Redesigning a small binder for a MarR family regulator, one trial at a time

The target is a MarR family winged helix-turn-helix transcriptional regulator from Bradyrhizobium, one of a large family of bacterial proteins that bind DNA. Every structure and outcome below is computed, not measured: these are a model's likely but unverified predictions.

Target sequence: MKITERDIALLLWINSFGFVTVSQVAKWMGGVDFSTAARRVRVLIEAGLLRRVKSQILSATPIILTPKGALVAGDGLPPLKGIRAGEFRHDALLVDVARGLTAKFPGSSFEPVRRIRHASGATETRHLPDGYLHHGGARFIVELELAVKSRRRLAAIMADHTADLGAKEVWYVTDSAMVARAVSRASAGLDHVRIVRLSKDVSNEASKEHV

The starting design is a minibinder of 68 residues.

Starting design: DEALEEFLSELLDSDDPADYLNDDDVSYEEWQRFMRSAKRSARGRGYAYVVELNPNTGRASLRRLRLR

In silico complex, binder last:
């Protein structure tokens, strides 16, 4: 089987986030159905370029590059060795955040923390954001926050981002109203901080049958 | 500032505030200026404006979030 340019782009994209799910591959492929994405993933697994990480505790099966897959991708970024269960929800949701932001701002690109860290080298000690959004020659810091942090911790993170002379704005993304309130309070005097909430699916089973 | 607040009030009272945020004719810079102005207008008033983003489509809407 010949490896296409699209397959290389898929490998690079997966490795940028460390892992993805098959549902996320389906969206990456242009919104194809799950079975179409699953078939392409299986072809790349059979070629020795991808592998599934089996876990009884994860809500979806992560797909990661093998060492051979990372060599074929060719960007020097080592693949993940495994999945940290405590970070799974955050890291999986970051894939969706990146897609939503790049869909909202055509012509933009998202640089995930794995690429930021790789480019920074091993000596980086300051807090790295979850990603950068690049648009119009500008760079925007993206932080995905799923848990409420203390006021002191938020202030320290925001001070680090304020010192980043290359960043135009800081975007705090969350699915939690409590997190959105905490960040809003902590950033009230900071015009360059934006809060973004992810929309939630609404169950179509919610209506009441009486009356 | 007053003109902007009046514009924001009219937009938020409209049936389709999301139409502005997703309008192809609104430039990225206009979108950002609007969002910064909205943040300033809400400061000290017990609420914040928050963008709500659908990660599947990229469509946005504006929500008012009570801070307590």
């Amino acid at each position: 089987m010949k490896i296409t340019e699209r397959d290389i782009a898929l490998l690079l994209w997966i490795n940028s986030f460390g892992f993805v799910t098959v549902s996320q591959v389906a969206k990456w492929m242009g919104g194809v159905d799950f079975s179409t994405a699953a078939r392409r993933v299986r072809v790349l697994i059979e070629a020795g370029l991808l592998r599934r990480v089996k876990s009884q505790i994860l809500s979806a099966t992560p797909i990661i590059l093998t060492p051979k897959g990372a060599l074929v991708a060719g960007d020097g970024l080592p693949p993940l060795k495994g999945i940290r269960a405590g970070e799974f929800r955050h890291d999986a949701l970051l894939v969706d955040v990146a897609r939503g932001l790049t869909a909202k701002f055509p012509g933009s690109s998202f640089e995930p923390v794995r690429r930021i860290r790789h480019a920074s080298g091993a000596t980086e000690t300051r807090h790295l954001p979850d990603g950068y959004l690049h648009h119009g020659g500008a760079r925007f810091i993206v932080e995905l926050e799923l848990a409420v942090k203390s006021r002191r911790r938020l202030a320290a993170i925001m001070a680090d981002h304020t010192a980043d002379l290359g960043a135009k704005e800081v975007w705090y993304v969350t699915d939690s109203a409590m997190v959105a309130r905490a960040v809003s309070r902590a950033s009230a005097g900071l015009d360059h901080v934006r809060i973004v909430r992810l929309s939630k699916d609404v169950s179509n089973e919610a209506s009441k049958e009486h009356v | 500032d007053e003109a902007l607040e009046e514009f924001l009030s009219e937009l938020l009272d409209s049936d389709d505030p999301a139409d502005y945020l997703n309008d192809d004719d609104v430039s990225y810079e206009e979108w950002q200026r609007f969002m910064r102005s909205a943040k300033r207008s809400a400061r000290g008033r017990g609420y914040a404006y928050v963008v709500e983003l659908n990660p599947n489509t990229g469509r946005a809407s504006l929500r008012r979030l009570r801070l307590r």

How does it sit? Its third helix does much of the work. There Tyr28 lies against the target's Phe105, His135 and Phe140, Trp31 covers the target's Lys104, Phe105, Trp171 and Arg194, and Arg36 and Arg40 form salt bridges with the target's Glu169 and Asp191. The binder's first strand, around Val51 and Leu53, pairs backbone to backbone with the target strand running through Ile195 and Arg197. The loop after it, with Pro55 and Asn56, reaches the target's Asp96, Arg99, Gly100 and Lys27. Each trial below is compared with the reference, meaning the best design so far.

1. What does aspartate in place of Asn56 do, in the loop between the binder's two strands? It ranks better than the starting design and becomes the reference. Asn56 hydrogen-bonds to the target's Lys27 and Arg99. Asp56 forms a salt bridge with Lys27 and keeps Arg99 through its own backbone. The likely reason is charge: a negative side chain suits a patch holding two positive ones.

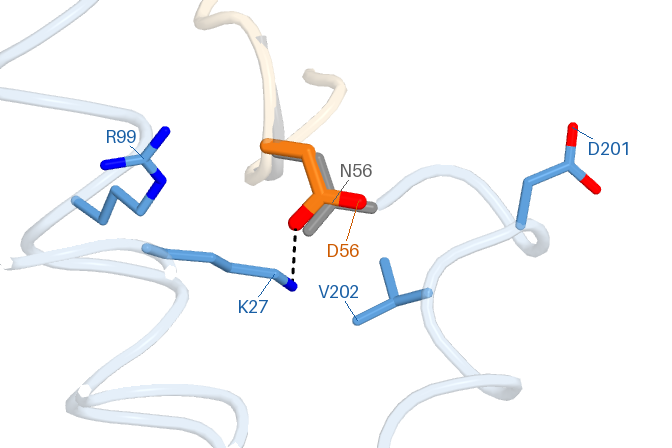
Close-up of aspartate in place of Asn56, with the old side chain in gray, the new one in orange and target residues including Lys27 and Arg99 in blue. Here and below, any dashes link polar atoms that lie close in one sampled model; the text goes by what most predictions agree on, which may be fewer bonds.

2. Tyr28 sits near the start of the third helix. What if leucine takes its place? The swap ranks about level, so the reference keeps Tyr28. The tyrosine touches the target's Phe105, His135, Phe140 and Trp171 and hydrogen-bonds to Glu169. Leu28 touches the same four residues but loses the hydrogen bond. Perhaps a greasy side chain is enough among these mostly aromatic neighbors.

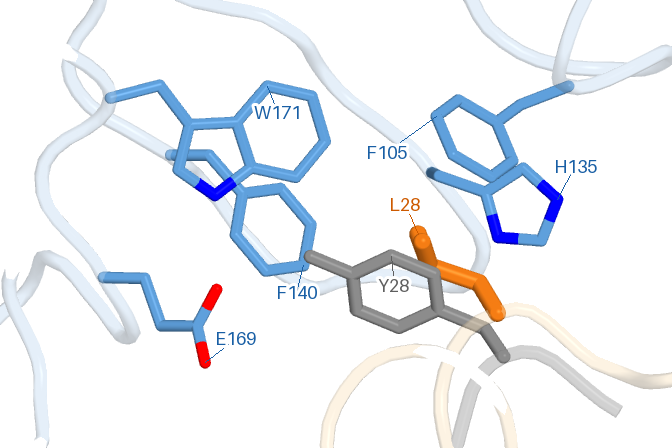
Close-up of leucine in place of Tyr28, with the target's Phe105, His135, Phe140, Glu169 and Trp171.

3. Now two swaps at once: tryptophan in place of Val50 on the first strand, and glutamate in place of Pro55 in the loop that follows. How does the pair fare? It ranks far worse, and the reference stays. In the reference, Val50 rests on the target's Ile195 and Arg197, while Pro55 touches Asp96, Leu198 and Val202 and shares a backbone hydrogen bond with Gly100. With both swaps, the model cannot place the binder reliably. Glu55 would bring a negative charge near the negative Asp96, which may hurt, but the trial cannot separate the two swaps.

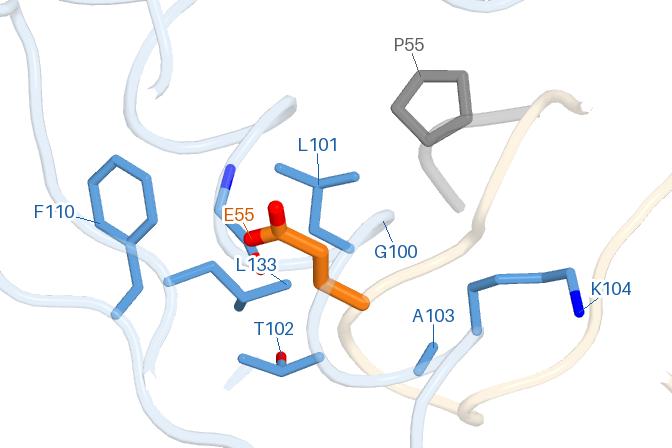
Close-up of glutamate in place of Pro55, laid onto the earlier design's pose, near the target's Gly100, Leu101 and Lys104.

4. Gly58 opens the second strand. Can arginine stand in its place? This single swap is predicted to bind far more weakly, and the reference is unchanged. Gly58 only grazes the target's Gly100, Ala103 and Lys104, and with Arg58 the predicted placement falls apart. Size is the probable problem, since a long side chain must fit where there was none, and its positive charge would also lie near Lys104.

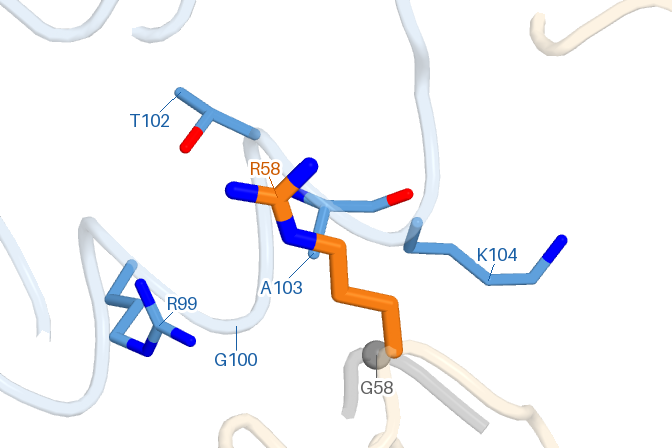
Close-up of arginine in place of Gly58, laid onto the earlier design's pose, near the target's Arg99, Gly100, Ala103 and Lys104.

5. Leucine in place of Tyr28 returns, now joined by glutamate in place of Trp31, one turn along the same helix. What does the combination do? It is expected to be a stronger binder, and both swaps enter the reference. Leu28 keeps its four neighbors. Trp31 had covered the target's Lys104, Phe105 and Trp171; Glu31 still touches Phe105 and forms salt bridges with Lys104 and Arg194. Because the leucine alone changed little, the gain probably comes from Glu31, whose negative charge sits between two positive ones.

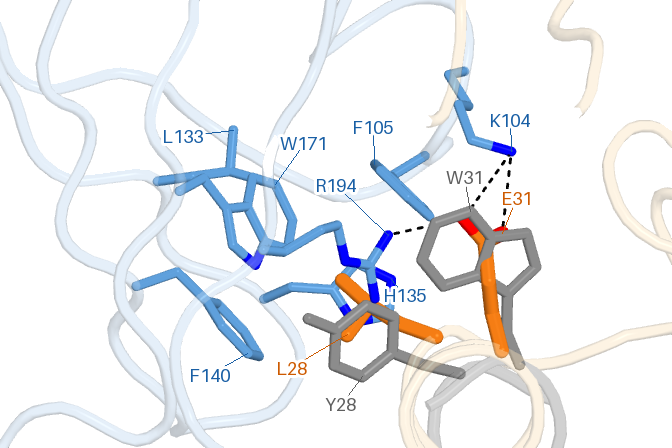
Close-up of leucine in place of Tyr28 and glutamate in place of Trp31, with the target's Lys104, Phe105, Phe140, Trp171 and Arg194.

6. What about asparagine in place of Arg66, near the end of the second strand? There is no clear change, and Arg66 stays in the reference. Both the arginine and the asparagine make only slight contact with the target's Arg181. A side chain that does so little at the interface probably has little to lose.

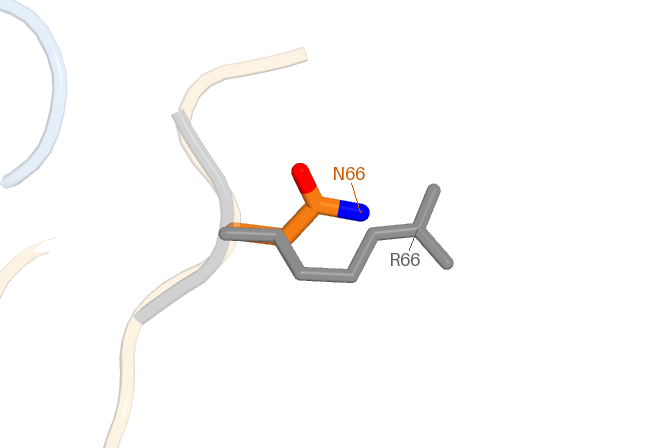
Close-up of asparagine in place of Arg66, where no target residue is close enough to be drawn.

7. Suppose alanine takes the place of Arg66 while isoleucine takes the place of its neighbor Leu67. Does the pair matter? Predicted affinity holds about steady, and the reference is kept. Ala66 still just grazes the target's Arg181. Leu67 touches Arg181 and bonds through its backbone to Arg185; Ile67 touches both arginines. Leucine and isoleucine are similar in size and greasiness, which may explain the even result.

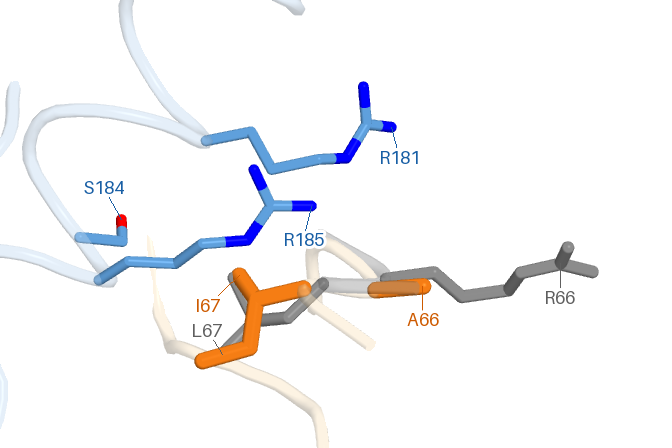
Close-up of alanine in place of Arg66 and isoleucine in place of Leu67, with the target's Arg181, Ser184 and Arg185.

8. Arg40 lies toward the end of the third helix. What follows if valine replaces it? The swap ranks far worse, and the reference keeps its arginine. Arg40 holds the target's Asp191 in a salt bridge, whereas Val40 has no lasting hold on the target. The whole binder shifts: Leu21 loses its backbone bond to Lys104, and Leu28 moves off Phe105 and His135. Valine has no charge to offer Asp191, which is the likely root of the loss.

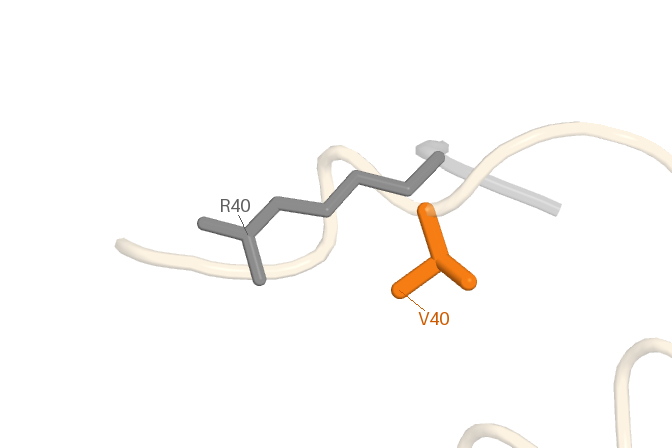
Close-up of valine in place of Arg40, with the old binder laid onto the new pose and no target residue close enough to be drawn.

9. Two more swaps on that helix: isoleucine in place of Leu28 and glutamate in place of Arg36. Would reversing a charge show? The pair ranks about the same, so neither swap is carried forward. Ile28 keeps all of Leu28's contacts. Arg36 had a salt bridge with the target's Glu169 and a side-chain bond to the backbone of Asp191; Glu36 instead hydrogen-bonds to His192. Lys39 also loses its bond to the backbone of Val193. The contacts do not explain why so much rearrangement costs so little.

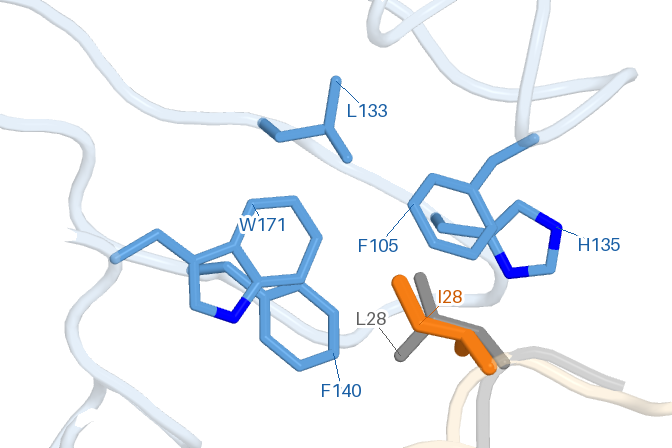
Close-up of isoleucine in place of Leu28, with the target's Phe105, His135, Phe140 and Trp171.

10. Lys39 is on the third helix and Pro55 in the loop between the strands. What if phenylalanine replaces the first and serine the second? Together they are predicted to bind far more weakly, leaving the reference as it was. Lys39 reaches the backbone of the target's Ser187, Leu190 and Val193, and Pro55 touches Asp96 and pairs with the backbone of Gly100. No trustworthy arrangement emerges with the swaps. Phenylalanine's side chain cannot hydrogen-bond, a plausible cause, though Ser55 may share the blame.

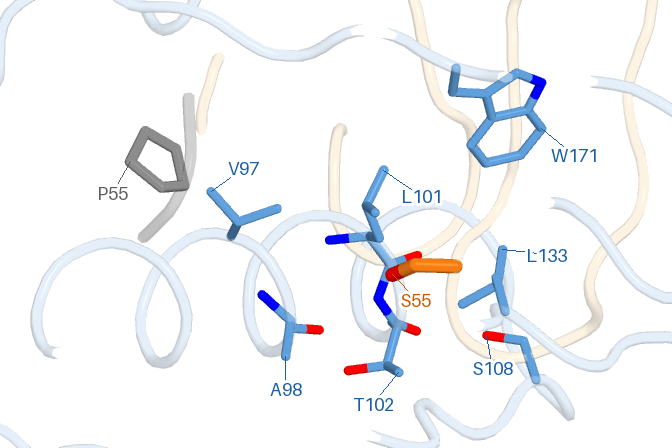
Close-up of serine in place of Pro55, laid onto the earlier design's pose, near the target's Ala98, Leu101 and Trp171.

11. Next come isoleucine in place of Met35 and proline in place of Lys39, one turn apart on the helix. What becomes of them? They rank far worse, and the reference stands. Met35 rests on the target's Arg194, and Lys39 makes the backbone bonds just described. With this pair the model loses its grip on the binding position. Proline tends to break helices, so it is the likelier culprit, but the swaps were not tested apart.

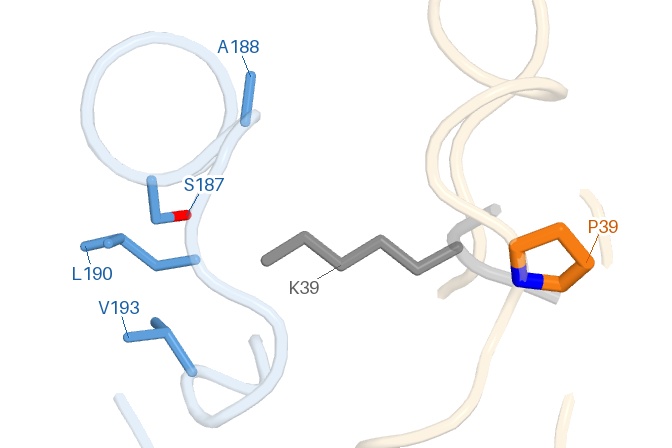
Close-up of proline in place of Lys39, laid onto the earlier design's pose, near the target's Ser187, Ala188, Leu190 and Val193.

12. Glutamine in place of Glu52 and methionine in place of Leu67 look like mild swaps, one on each strand's side of the interface. Are they mild in effect? The pair is expected to reduce affinity by a large margin, and the reference does not move. Glu52 touches the target's Ser199; Leu67 touches Arg181 and bonds through its backbone to Arg185. The binder's position becomes uncertain, and these modest contacts do not explain so large a drop.

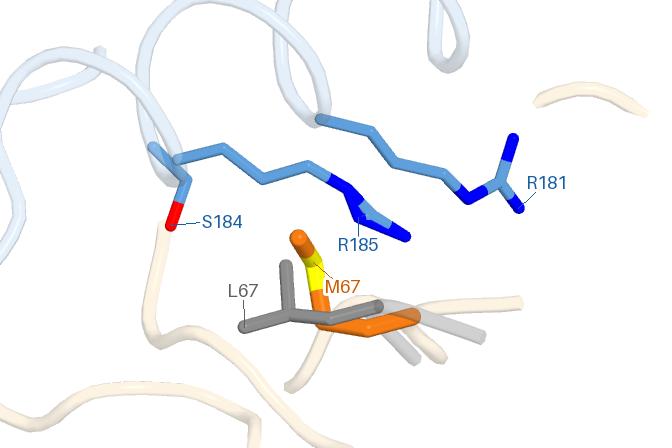
Close-up of methionine in place of Leu67, with the target's Arg181, Ser184 and Arg185.

13. What if asparagine replaces Glu52 and serine replaces Leu53, its neighbor on the first strand? This ranks far worse, so both original residues remain. Leu53 lies against the target's Gly100, Leu101, Lys104 and Val196, and its backbone pairs with Arg197 and Ser199. The predicted complex does not hold together with the swaps. Serine is small and polar where leucine filled a greasy spot, which may account for much of the loss, though Asn52 cannot be cleared.

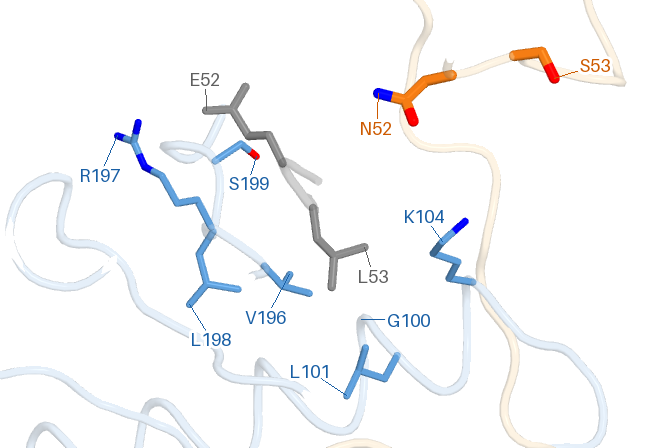
Close-up of asparagine in place of Glu52 and serine in place of Leu53, laid onto the earlier design's pose, near the target's Gly100, Leu101, Lys104 and Val196.

14. Thr57 and Arg68 both sit at the edge of the interface. How do methionine in place of Thr57 and lysine in place of Arg68 do together? They are predicted to bind far more weakly, and the reference holds. Thr57 makes only light contact with the target's Ala103, and Arg68 with Arg185. Even so, the model can no longer settle the binder's position. The contacts offer no explanation.

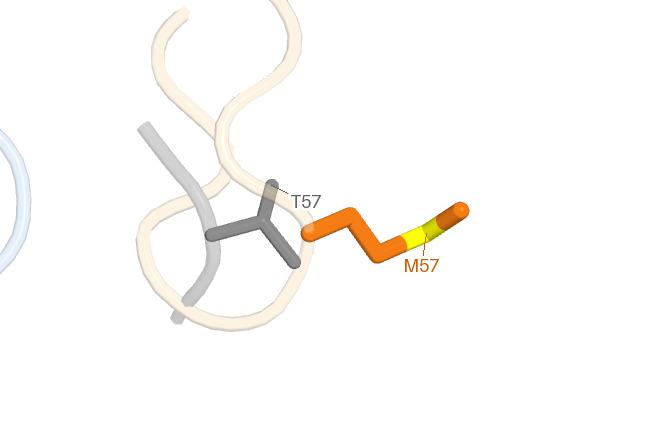
Close-up of methionine in place of Thr57, where no target residue is close enough to be drawn.

15. Could tyrosine in place of Lys39 work, alongside aspartate in place of Glu52? The pair ranks worse, and the reference is retained. Tyr39 gives up the bonds to the backbone of the target's Ser187, Leu190 and Val193, and merely brushes Val193. Asp52 still touches Ser199 and adds a salt bridge with Arg197. That gain evidently does not make up for what is lost, and the missing lysine bonds are the probable reason.

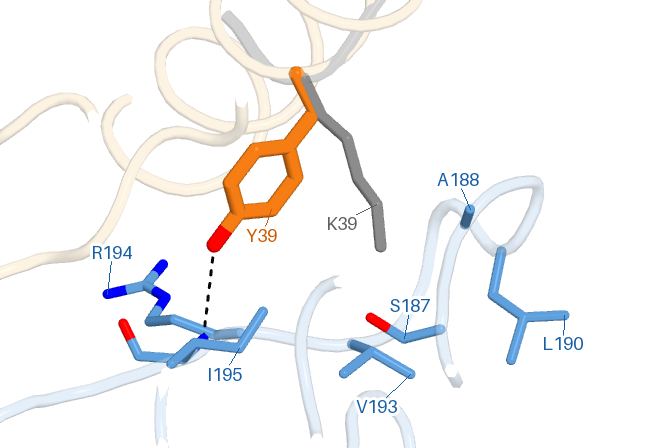
Close-up of tyrosine in place of Lys39, with the target's Ser187, Ala188, Leu190 and Val193.

16. Serine in place of Arg43, just past the third helix, is paired with leucine in place of Val51 on the first strand. Which way does this go? It is expected to be a weaker binder, so neither swap is adopted. Arg43 forms a salt bridge with the target's Asp191, and Ser43 finds no stable partner. Leu51 keeps the strand pairing and adds contact with Val196. Yet the binder shifts, and Leu28 again leaves Phe105 and His135. Losing a positive charge beside Asp191 may be the cause.

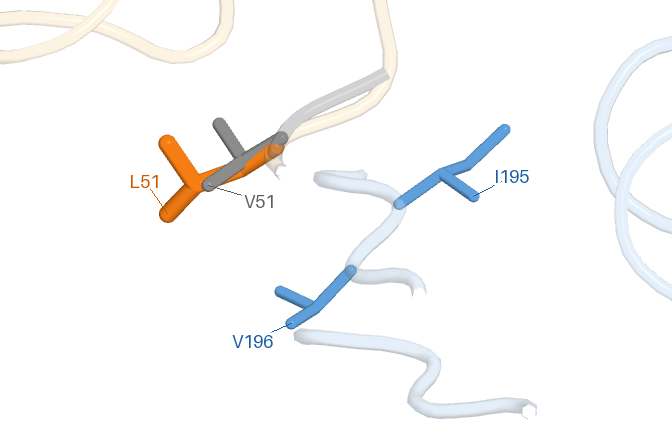
Close-up of leucine in place of Val51, with the target's Ile195 and Val196.

17. Leucine in place of Val51 appears again, this time with valine in place of Gln32 on the third helix. Does the new partner change the picture? The pair is predicted to bind more tightly, and both swaps join the reference. Gln32 had a hydrogen bond to the target's Glu169; Val32 drops it but still touches Glu169 and Phe140. Leu51 keeps its backbone pairing and gains Val196. Greasier side chains beside Phe140 and Val196 may help, although the gain cannot be divided between them.

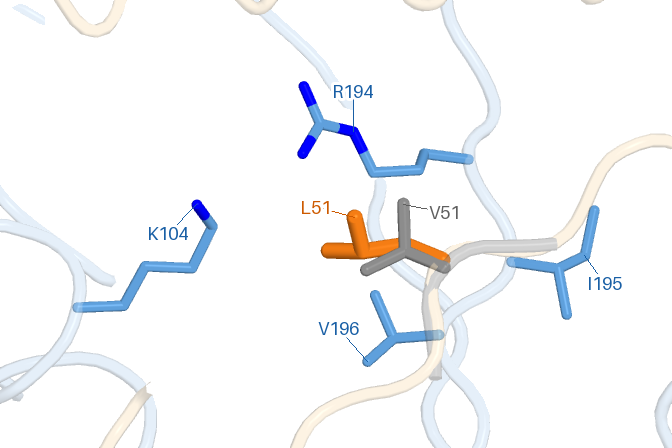
Close-up of leucine in place of Val51, with the target's Lys104, Arg194, Ile195 and Val196.

18. With Leu51 now in the reference, what if lysine replaces it, while glutamine replaces Arg36? The two together rank far worse, and the reference remains. Leu51 rests on the target's Val196, and Arg36 has its salt bridge with Glu169 as well as a side-chain bond to the backbone of Lys168. After the swaps, no dependable placement is found. A charged lysine is a poor match for Val196, a likely contributor, but Gln36 also gives up a charge.

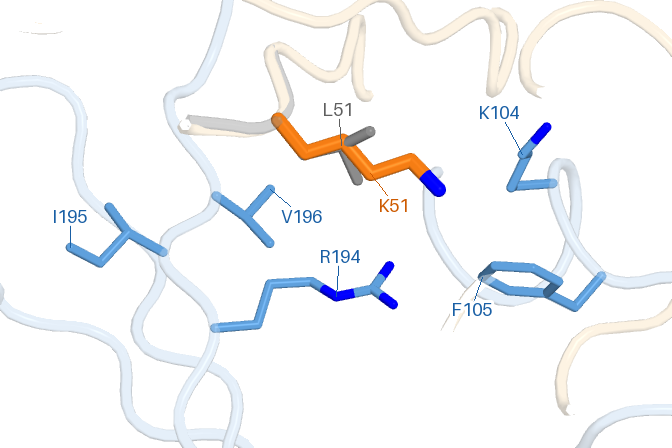
Close-up of lysine in place of Leu51, with the target's Lys104, Arg194, Ile195 and Val196.

The best design overall is therefore the reference from trial 17. It carries Leu28, Glu31, Val32, Leu51 and Asp56, and ranks far better than the starting design.

Final design: DEALEEFLSELLDSDDPADYLNDDDVSLEEEVRFMRSAKRSARGRGYAYVLELNPDTGRASLRRLRLR

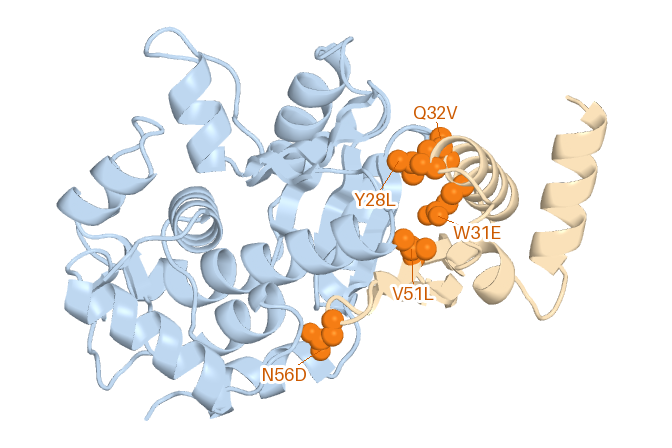
The whole final complex, with the target in pale blue, the binder in pale orange and the side chains that differ from the start as orange spheres.

What does this target want from a binder? The predictions favor a helix with a greasy face and charged flanks. Position 28 should be greasy, and tyrosine, leucine and isoleucine all seem acceptable facing the target's Phe105, His135, Phe140 and Trp171. Position 31 favors a negative charge between Lys104 and Arg194, and position 32 appears to accept valine beside Phe140.

Further along, Arg40 should keep its charge for Asp191, and Arg43 probably should too. Lys39 looks worth keeping: phenylalanine, proline and tyrosine all appear in weaker-ranked pairs. Position 36 is less clear, since glutamate was tolerated in one pair and glutamine was part of a poor one.

On the first strand, position 51 favors a greasy residue such as valine or leucine over lysine, and Leu53 is probably best left greasy. In the loop, aspartate at 56 suits Lys27 and Arg99, Pro55 is safer kept, and Gly58 should stay small. Position 66 is forgiving. Changes at 52, 57, 67 and 68 call for caution, because pairs including them ranked far worse for reasons the contacts do not show, though isoleucine at 67 was tolerated.